# Editing a nanobody against a PadR family regulator

The target, a PadR family transcriptional regulator from an Acidobacteriota bacterium: MGIRIRLSHPTLAILDALLAHPAQWHHGYAISLQTSIPSGTLYPILMRLDKRGWLETRWENSVPQGRPRRHLYRLTGAGREWAREELRAAQQREFWKPAASQA

The starting binder, a nanobody: QVQLVESGGGSVQAGGSLRLSCAASGNTLSNYNLGWFRQAPGKEREGVAALLPKLGATYYADSVKGRFTVSLDNAKNTVYLQMNSLKPEDTALYYCAAKEPVNYLNRNGKPGKNYWGQGTQVTVSA

Modelled complex:
Amino acid sequence: MGIRIRLSHPTLAILDALLAHPAQWHHGYAISLQTSIPSGTLYPILMRLDKRGWLETRWENSVPQGRPRRHLYRLTGAGREWAREELRAAQQREFWKPAASQA
Amino acid sequence: QVQLVESGGGSVQAGGSLRLSCAASGNTLSNYNLGWFRQAPGKEREGVAALLPKLGATYYADSVKGRFTVSLDNAKNTVYLQMNSLKPEDTALYYCAAKEPVNYLNRNGKPGKNYWGQGTQVTVSA
């Protein structure tokens, strides 16, 4: 195993959002709202996760006439396992840090 | 607020075992990242073991891997440290800690609050 590369805070937030409801399909804009990550940052991250096999995508089934169909996103089975490990590593790093008492 | 009280410390010869307990009141421990730290005289406090109940993970310092086991009893709201094959180098004041997990969705990114017990002494004689 090589040196572990830390995920960015926006990526970790996306993983938290998707793992909260792992069986559910999510619109990109809903992920953006939940995480407060703007689309210019969000969609490149989603595209990278999809390329690595961590996400699956599909089109909306039914949309009101005149609206474009939008992509829906969900972690794959492998993606869920991977995301849990990344969140565990991030939480473990934070746990070991000494912290001052809160005022 | 959560209050933590450690117990189970004592003196033991090298090779022996002890089980530390950390009972909690005021809040449910499964909502926190949990663990044990220790401080030997004249040394800085160091992490020993961590348990992340929401994520189902445990972690150990290299110096205690294979000898110490951390666990949580939800019914008793108590976290344990089983210490086997004790060495004189394990001599220290042992502290229980409960730390709020980082919430990546909640935007301010503030560190979670940390709660500590009073400590319980472990002394291992050669």

The site spans a target helix running from His9 to Ala17, a later helical stretch from Arg84 to Trp96, and the tail beyond. The binder's CDR2 sits against target Arg88, Gln91 and Gln92, framework Phe37 and Ala50 meet target Phe95 and Trp96, and CDR3 reaches across to the earlier helix. Numbering is sequential along each chain, not by an antibody scheme.

All structures and outcomes here are computed from models of the interface, not measured. Each round edits the incumbent, the best design so far, and only edits that beat it are carried forward.

## Round 1: Leu34Phe

Status of Leu34Phe: predicted affinity is about level with the incumbent's. This CDR1 residue only grazes target Phe95, and the aromatic ring gets no better purchase. Binder Asn33 loses its hydrogen bond to target Gln91 and binder Leu105 leaves target Ala13, at no evident net cost. Leu34 stays.

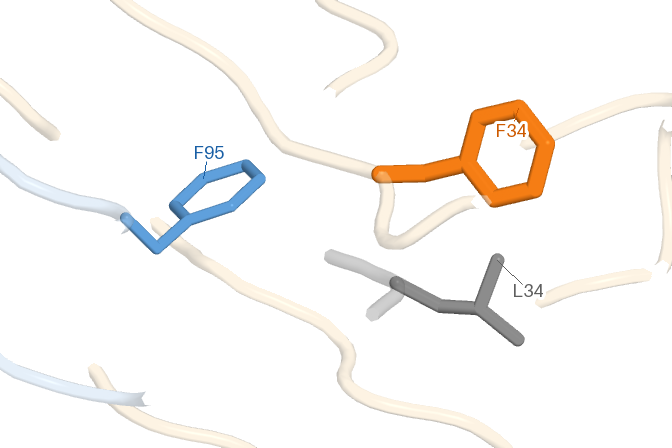
Leu34Phe beside target Phe95, with the old side chain gray, the new one orange and target residues blue. The close-ups each come from a single predicted structure, whose polar contacts are dashed; the text counts only contacts that most of the models share.

## Round 2: Val102Pro

In terms of predicted binding, Val102Pro is neither a clear gain nor a clear loss. In CDR3, Val102 rests on target Glu94 and makes a backbone hydrogen bond to Gln91. Proline, which has no backbone NH, lacks that bond and leans on Gln91 instead. Binder Phe37 and Leu105 also shed some packing, so the contacts do not explain the tie. Val102 stays.

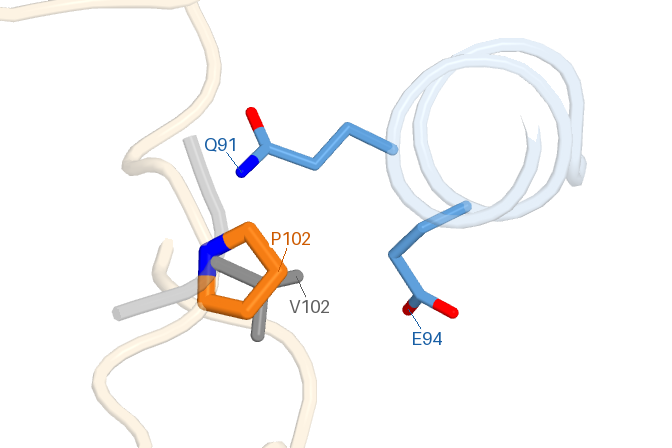
Val102Pro with target Gln91 and Glu94.

## Round 3: Lys99Tyr

Next to the incumbent, the Lys99Tyr variant is predicted to bind worse. This CDR3 lysine lies against target Phe95 and hydrogen-bonds to the backbone of Phe95 and Lys97. The variant cannot be placed reliably, but a broad, rigid ring may fit poorly where a flexible chain did.

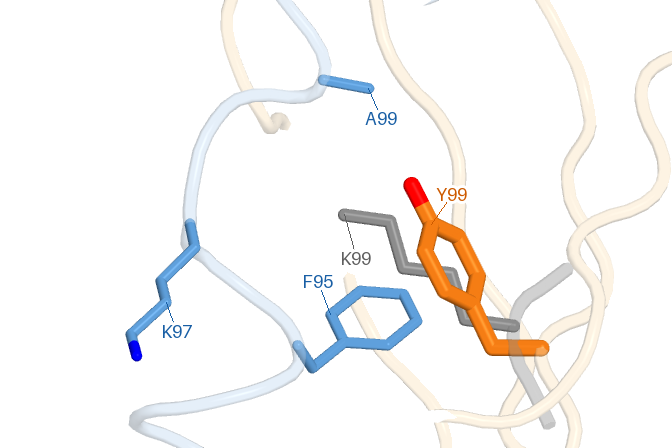
Lys99Tyr with target Phe95, Lys97 and Ala99.

## Round 4: Asn33Gly, Lys99Thr, Val102Ile, Pro111Arg

If the binder acquires Asn33Gly, Lys99Thr, Val102Ile and Pro111Arg, the complex is expected to be less stable. Glycine removes a CDR1 side chain that touches target Gln91 and Phe95, and threonine shortens the reach toward Phe95. Isoleucine adds bulk near target Glu94, while arginine replaces a CDR3 proline that skims target Gln102. No dependable arrangement emerges, and no single edit can be blamed.

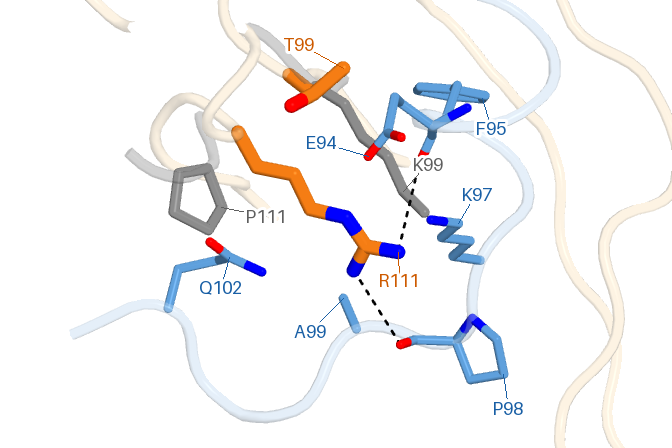
Pro111Arg and Lys99Thr with target Glu94, Phe95, Lys97, Pro98, Ala99 and Gln102.

## Round 5: Leu52Asp

According to the prediction, the Leu52Asp variant binds worse than the incumbent. Leu52, in CDR2, presses against target Gln91 and Gln92. The variant's placement is uncertain, but even polar side chains offer carbon stems to pack against, and a charged replacement probably covers them poorly.

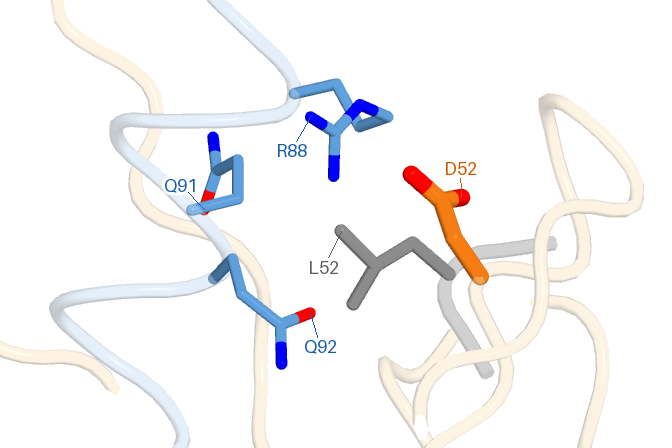
Leu52Asp with target Arg88, Gln91 and Gln92.

## Round 6: Tyr59Leu

With Tyr59Leu in place, modelled binding is weaker than the incumbent's. The CDR2 tyrosine lies against target Gln92, whereas the leucine variant yields no trustworthy complex. Hydrophobicity alone seems insufficient here; the flat ring may matter.

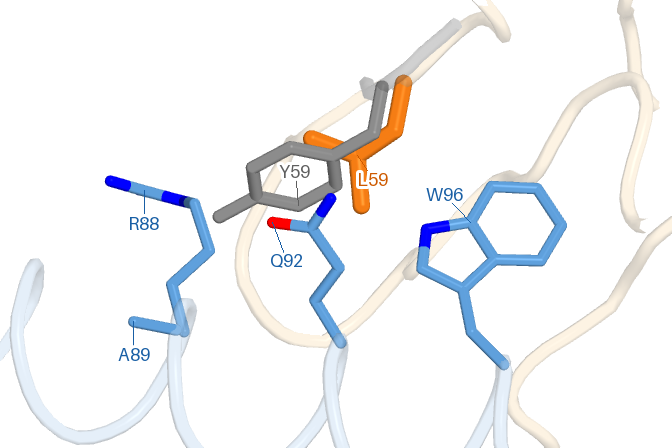
Tyr59Leu with target Arg88, Ala89, Gln92 and Trp96.

## Round 7: Asn33Val, Gly35Pro, Tyr59Val, Tyr104Arg

Status of Asn33Val, Gly35Pro, Tyr59Val and Tyr104Arg together: predicted affinity falls below the incumbent's. The set removes a hydrogen-bonding partner for target Gln91, constrains the backbone near target Phe95, and takes the ring from target Gln92. It also puts a charge where CDR3 Tyr104 nestles among target His9, Leu12, Ala13, Asp16 and Leu87. With the binding geometry unresolved, any of these could be responsible.

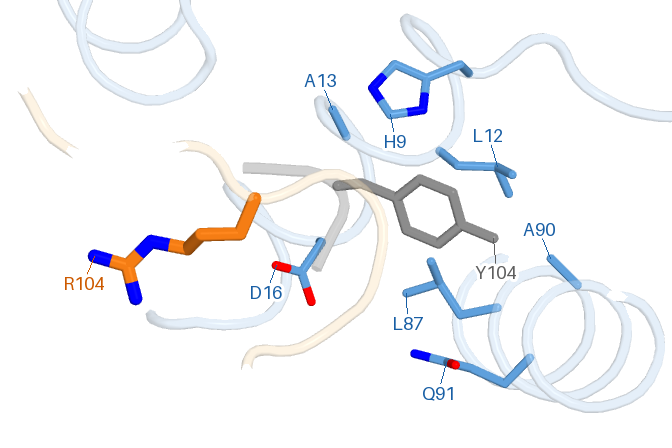
Tyr104Arg with target His9, Leu12, Ala13, Asp16, Leu87, Ala90 and Gln91.

## Round 8: Ala57Gln

For predicted binding, Ala57Gln is a step backward from the incumbent. The methyl group of this CDR2 alanine sits against target Arg88. Glutamine leaves the docking ambiguous, and may simply be too long for so close an approach.

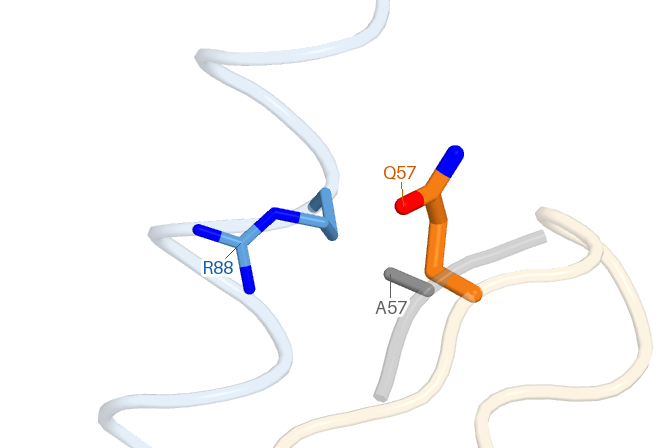
Ala57Gln beside target Arg88.

## Round 9: Ala57Trp

Compared with the incumbent, the Ala57Trp variant is expected to bind worse. Tryptophan can stack on arginine, but no convincing fit against target Arg88 appears. Together with glutamine, this suggests that the position prefers a small side chain.

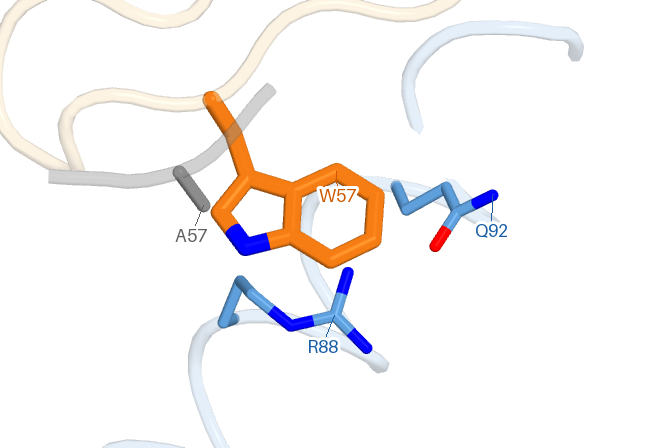
Ala57Trp with target Arg88 and Gln92.

## Round 10: Tyr59Phe

Assuming the binder acquires Tyr59Phe, the modelled complex is about as stable as before. Phenylalanine rests on target Gln92 just as tyrosine does. Since leucine fares worse, the ring appears to do the work and the hydroxyl looks dispensable. Tyr59 stays.

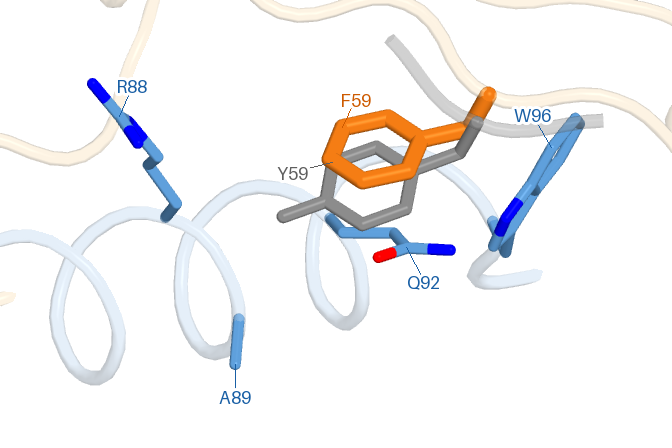
Tyr59Phe with target Arg88, Ala89, Gln92 and Trp96.

## Round 11: Tyr104Ser

The prediction has the Tyr104Ser variant binding worse than the incumbent. Tyr104 bridges the target's helices, touching the His9 to Asp16 stretch on one side and Leu87 on the other. Serine gives no settled complex, presumably because a hydroxyl without the ring leaves that largely nonpolar space empty.

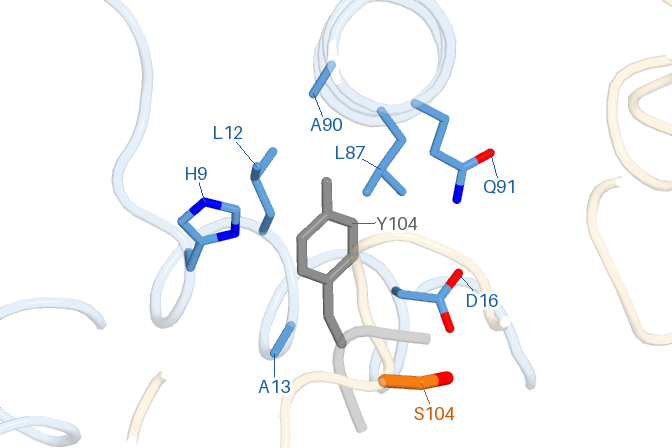
Tyr104Ser with target His9, Leu12, Ala13, Asp16, Leu87, Ala90 and Gln91.

## Round 12: Asn114His

With Asn114His in place, predicted binding is stronger than the incumbent's. Asn114, late in CDR3, merely brushes target Ala99 and Ala100. Histidine settles against Ala99 and makes a backbone hydrogen bond with target Gln102. Binder Lys99 meanwhile moves its hydrogen bonding from the backbone of target Phe95 and Lys97 to that of Glu94. The larger ring plausibly holds the target's tail more firmly. This variant becomes the incumbent.

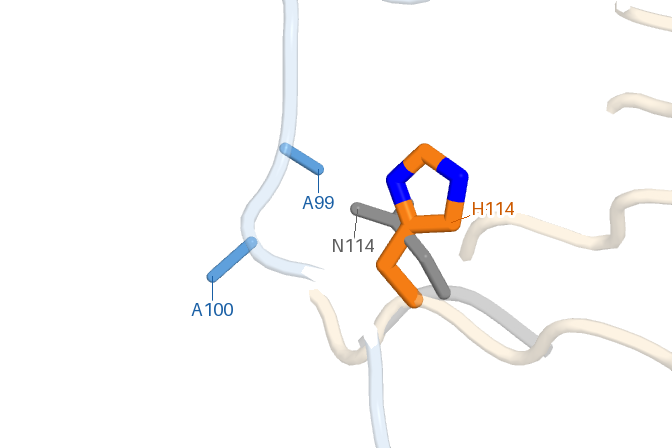
Asn114His with target Ala99 and Ala100.

## Round 13: Tyr104Trp

Status of Tyr104Trp: computed affinity is diminished versus the incumbent. Tryptophan keeps target His9, Leu12, Ala13 and Asp16, and picks up Ala90 and Glu94, but loses Leu87. A wider footprint is not necessarily a better fit, and tyrosine's shape seems better matched to the space between the helices.

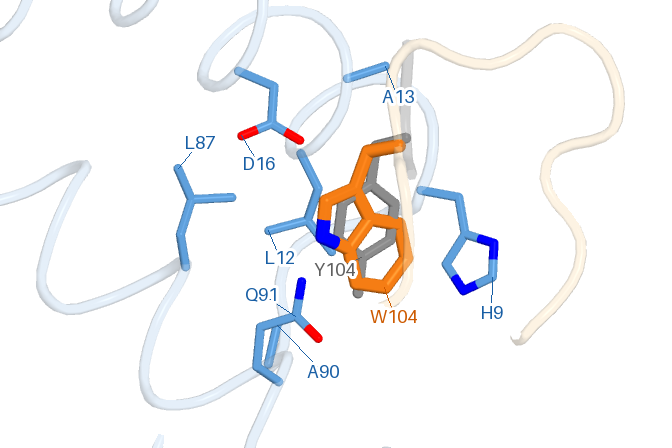
Tyr104Trp with target His9, Leu12, Ala13, Asp16, Leu87, Ala90 and Gln91.

## Round 14: Leu52Arg, Leu55Glu, Val102Leu, Arg107Lys

In terms of predicted binding, combining Leu52Arg, Leu55Glu, Val102Leu and Arg107Lys is a large step backward. Both CDR2 leucines, which now cover target Arg88 and Gln91, become charged. The CDR3 edits are milder, altering the side chains against target Glu94 and Ser36. The complex has no reliable geometry; the lost nonpolar cover is a likely cause, but is not isolated.

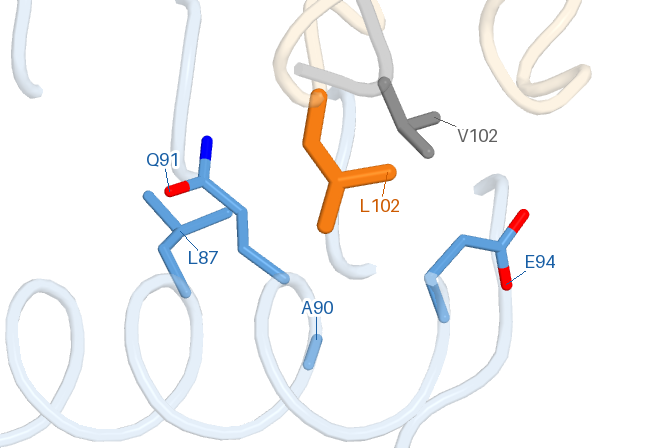
Val102Leu with target Leu87, Ala90, Gln91 and Glu94.

## Round 15: Leu52Lys

Next to the incumbent, the Leu52Lys variant is predicted to bind far worse. Leucine's packing against target Arg88 and Gln91 gives way to a complex that cannot be modelled with confidence. Lysine may repel Arg88, but aspartate also fares poorly here, so the common problem is more likely a charge in place of nonpolar packing.

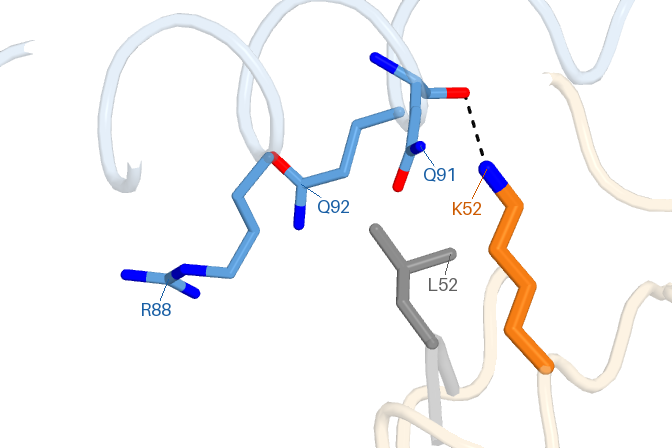
Leu52Lys with target Arg88, Gln91 and Gln92.

## Round 16: Gly56Asp

Should the binder acquire Gly56Asp, the complex is expected to be more stable. This CDR2 glycine has no consistent contact with the target, and aspartate only just reaches target Arg88. So light a touch explains little, though a negative charge near the arginine could help without displacing any packing. Asp56 joins His114 in the incumbent.

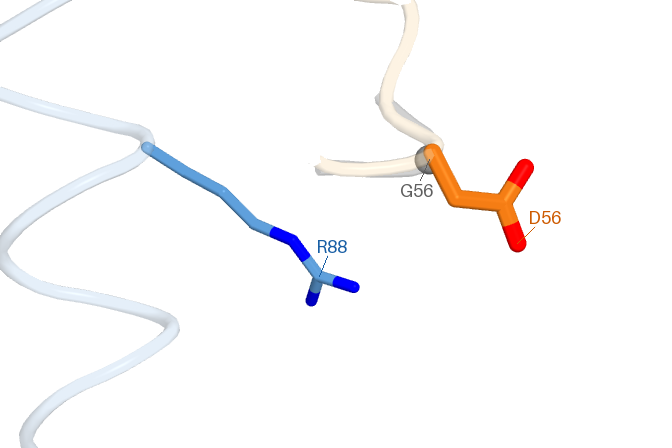
Gly56Asp beside target Arg88.

## Round 17: Lys99Leu, Glu100Lys, Leu105Ala, Lys113Glu

According to the prediction, the variant with Lys99Leu, Glu100Lys, Leu105Ala and Lys113Glu binds better than the incumbent. All are in CDR3. Leu99 trades lysine's hydrogen bond to the backbone of target Glu94 for packing on that residue, and keeps Phe95. Ala105 retains target Asp16 and Ala17 but gives up Ala13 and Thr35. Positions 100 and 113 make no lasting target contact before or after.

Elsewhere, binder Phe37 gains target Pro98 and Ala99, binder Glu44 meets target Ala100, and binder Asn33 leaves Phe95. Closer seating of the tail on the framework may explain the gain, though no edit can be credited alone. The whole set is carried forward.

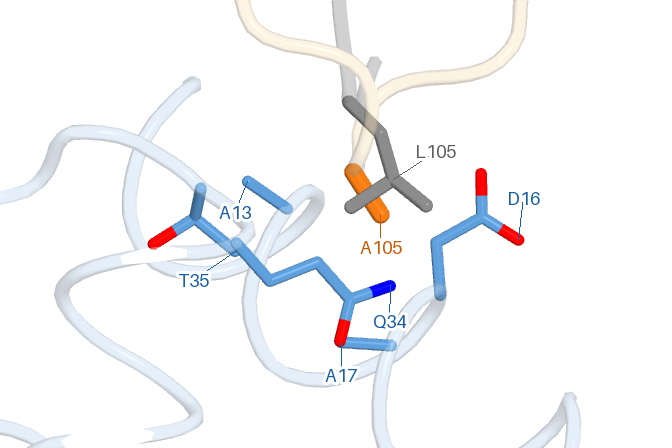
Leu105Ala with target Ala13, Asp16, Ala17, Gln34 and Thr35.

## Round 18: Tyr59His

With Tyr59His in place, computed binding is weaker than the incumbent's. Histidine keeps the packing on target Gln92, adds a hydrogen bond to it and reaches Trp96. However, binder Leu52 shifts from target Arg88 to Gln91, and binder Leu55 loses target Leu87 and its backbone hydrogen bond to Arg84. The smaller, more polar ring may support CDR2 less well than tyrosine does.

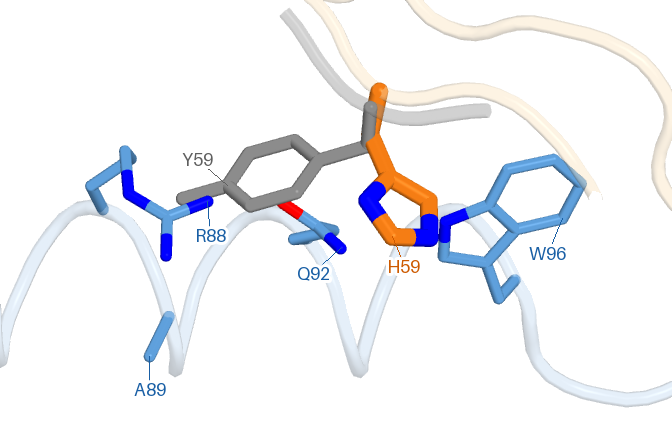
Tyr59His with target Arg88, Ala89, Gln92 and Trp96.

## Round 19: Ala57Asp

Status of Ala57Asp: predicted affinity is lower than the incumbent's. Aspartate stays against target Arg88 and forms a salt bridge with it, yet binder Leu52 and Leu55 rearrange just as in round 18. As with glutamine and tryptophan, extra size here may disturb CDR2, apparently costing more than the charge pair returns.

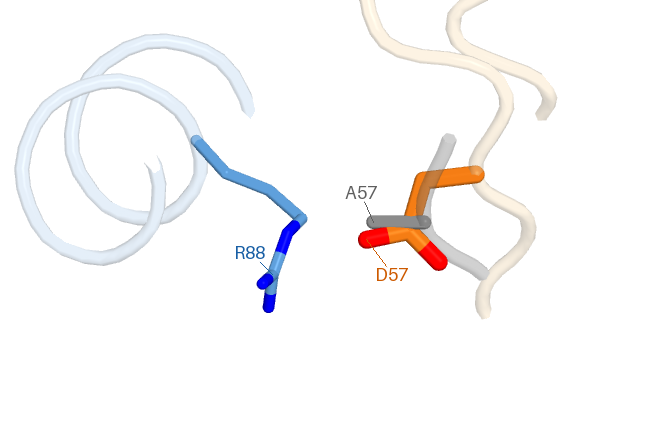
Ala57Asp beside target Arg88.

## The resulting design

The best design is the round 17 incumbent: QVQLVESGGGSVQAGGSLRLSCAASGNTLSNYNLGWFRQAPGKEREGVAALLPKLDATYYADSVKGRFTVSLDNAKNTVYLQMNSLKPEDTALYYCAALKPVNYANRNGKPGEHYWGQGTQVTVSA

It carries Gly56Asp, Lys99Leu, Glu100Lys, Leu105Ala, Lys113Glu and Asn114His. It is predicted to bind far better than the starting nanobody, with moderate confidence in the modelled interface.

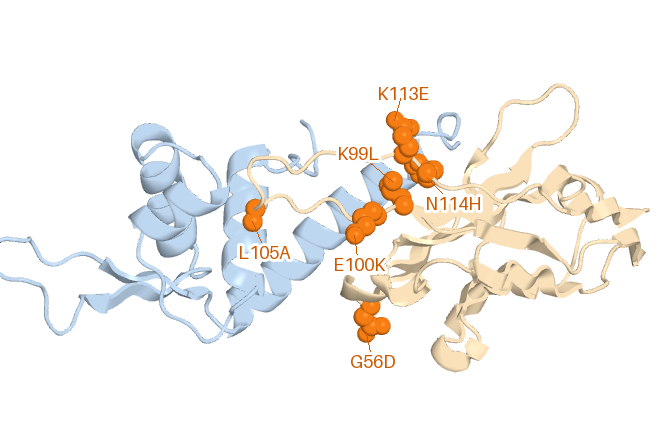
The final complex, with the target pale blue, the binder pale orange and side chains that differ from the start as orange spheres.

## What this target wants

The predictions favor tyrosine at binder position 104, bridging the target's Leu12 helix and Leu87; both serine and tryptophan fall short. Along target Arg88 to Gln92, they favor nonpolar leucine at binder position 52, small alanine at 57, and tyrosine or phenylalanine at 59. Binder Leu55 adds packing and backbone hydrogen bonds to target Arg84 and Arg88, while aspartate helps from the periphery at binder position 56.

In the final model, target Phe95 and the tail rest on binder Phe37, Arg45, Ala50, Leu99, His114 and Trp116, a surface rich in rings and nonpolar groups. Histidine at 114 is favored on its own, leucine at 99 only as part of a set.

The predictions argue against either charge at binder position 52, larger side chains at 57, leucine or histidine at 59, and tyrosine at 99. They also warn against accepting a new hydrogen bond or salt bridge at the expense of the packing around it.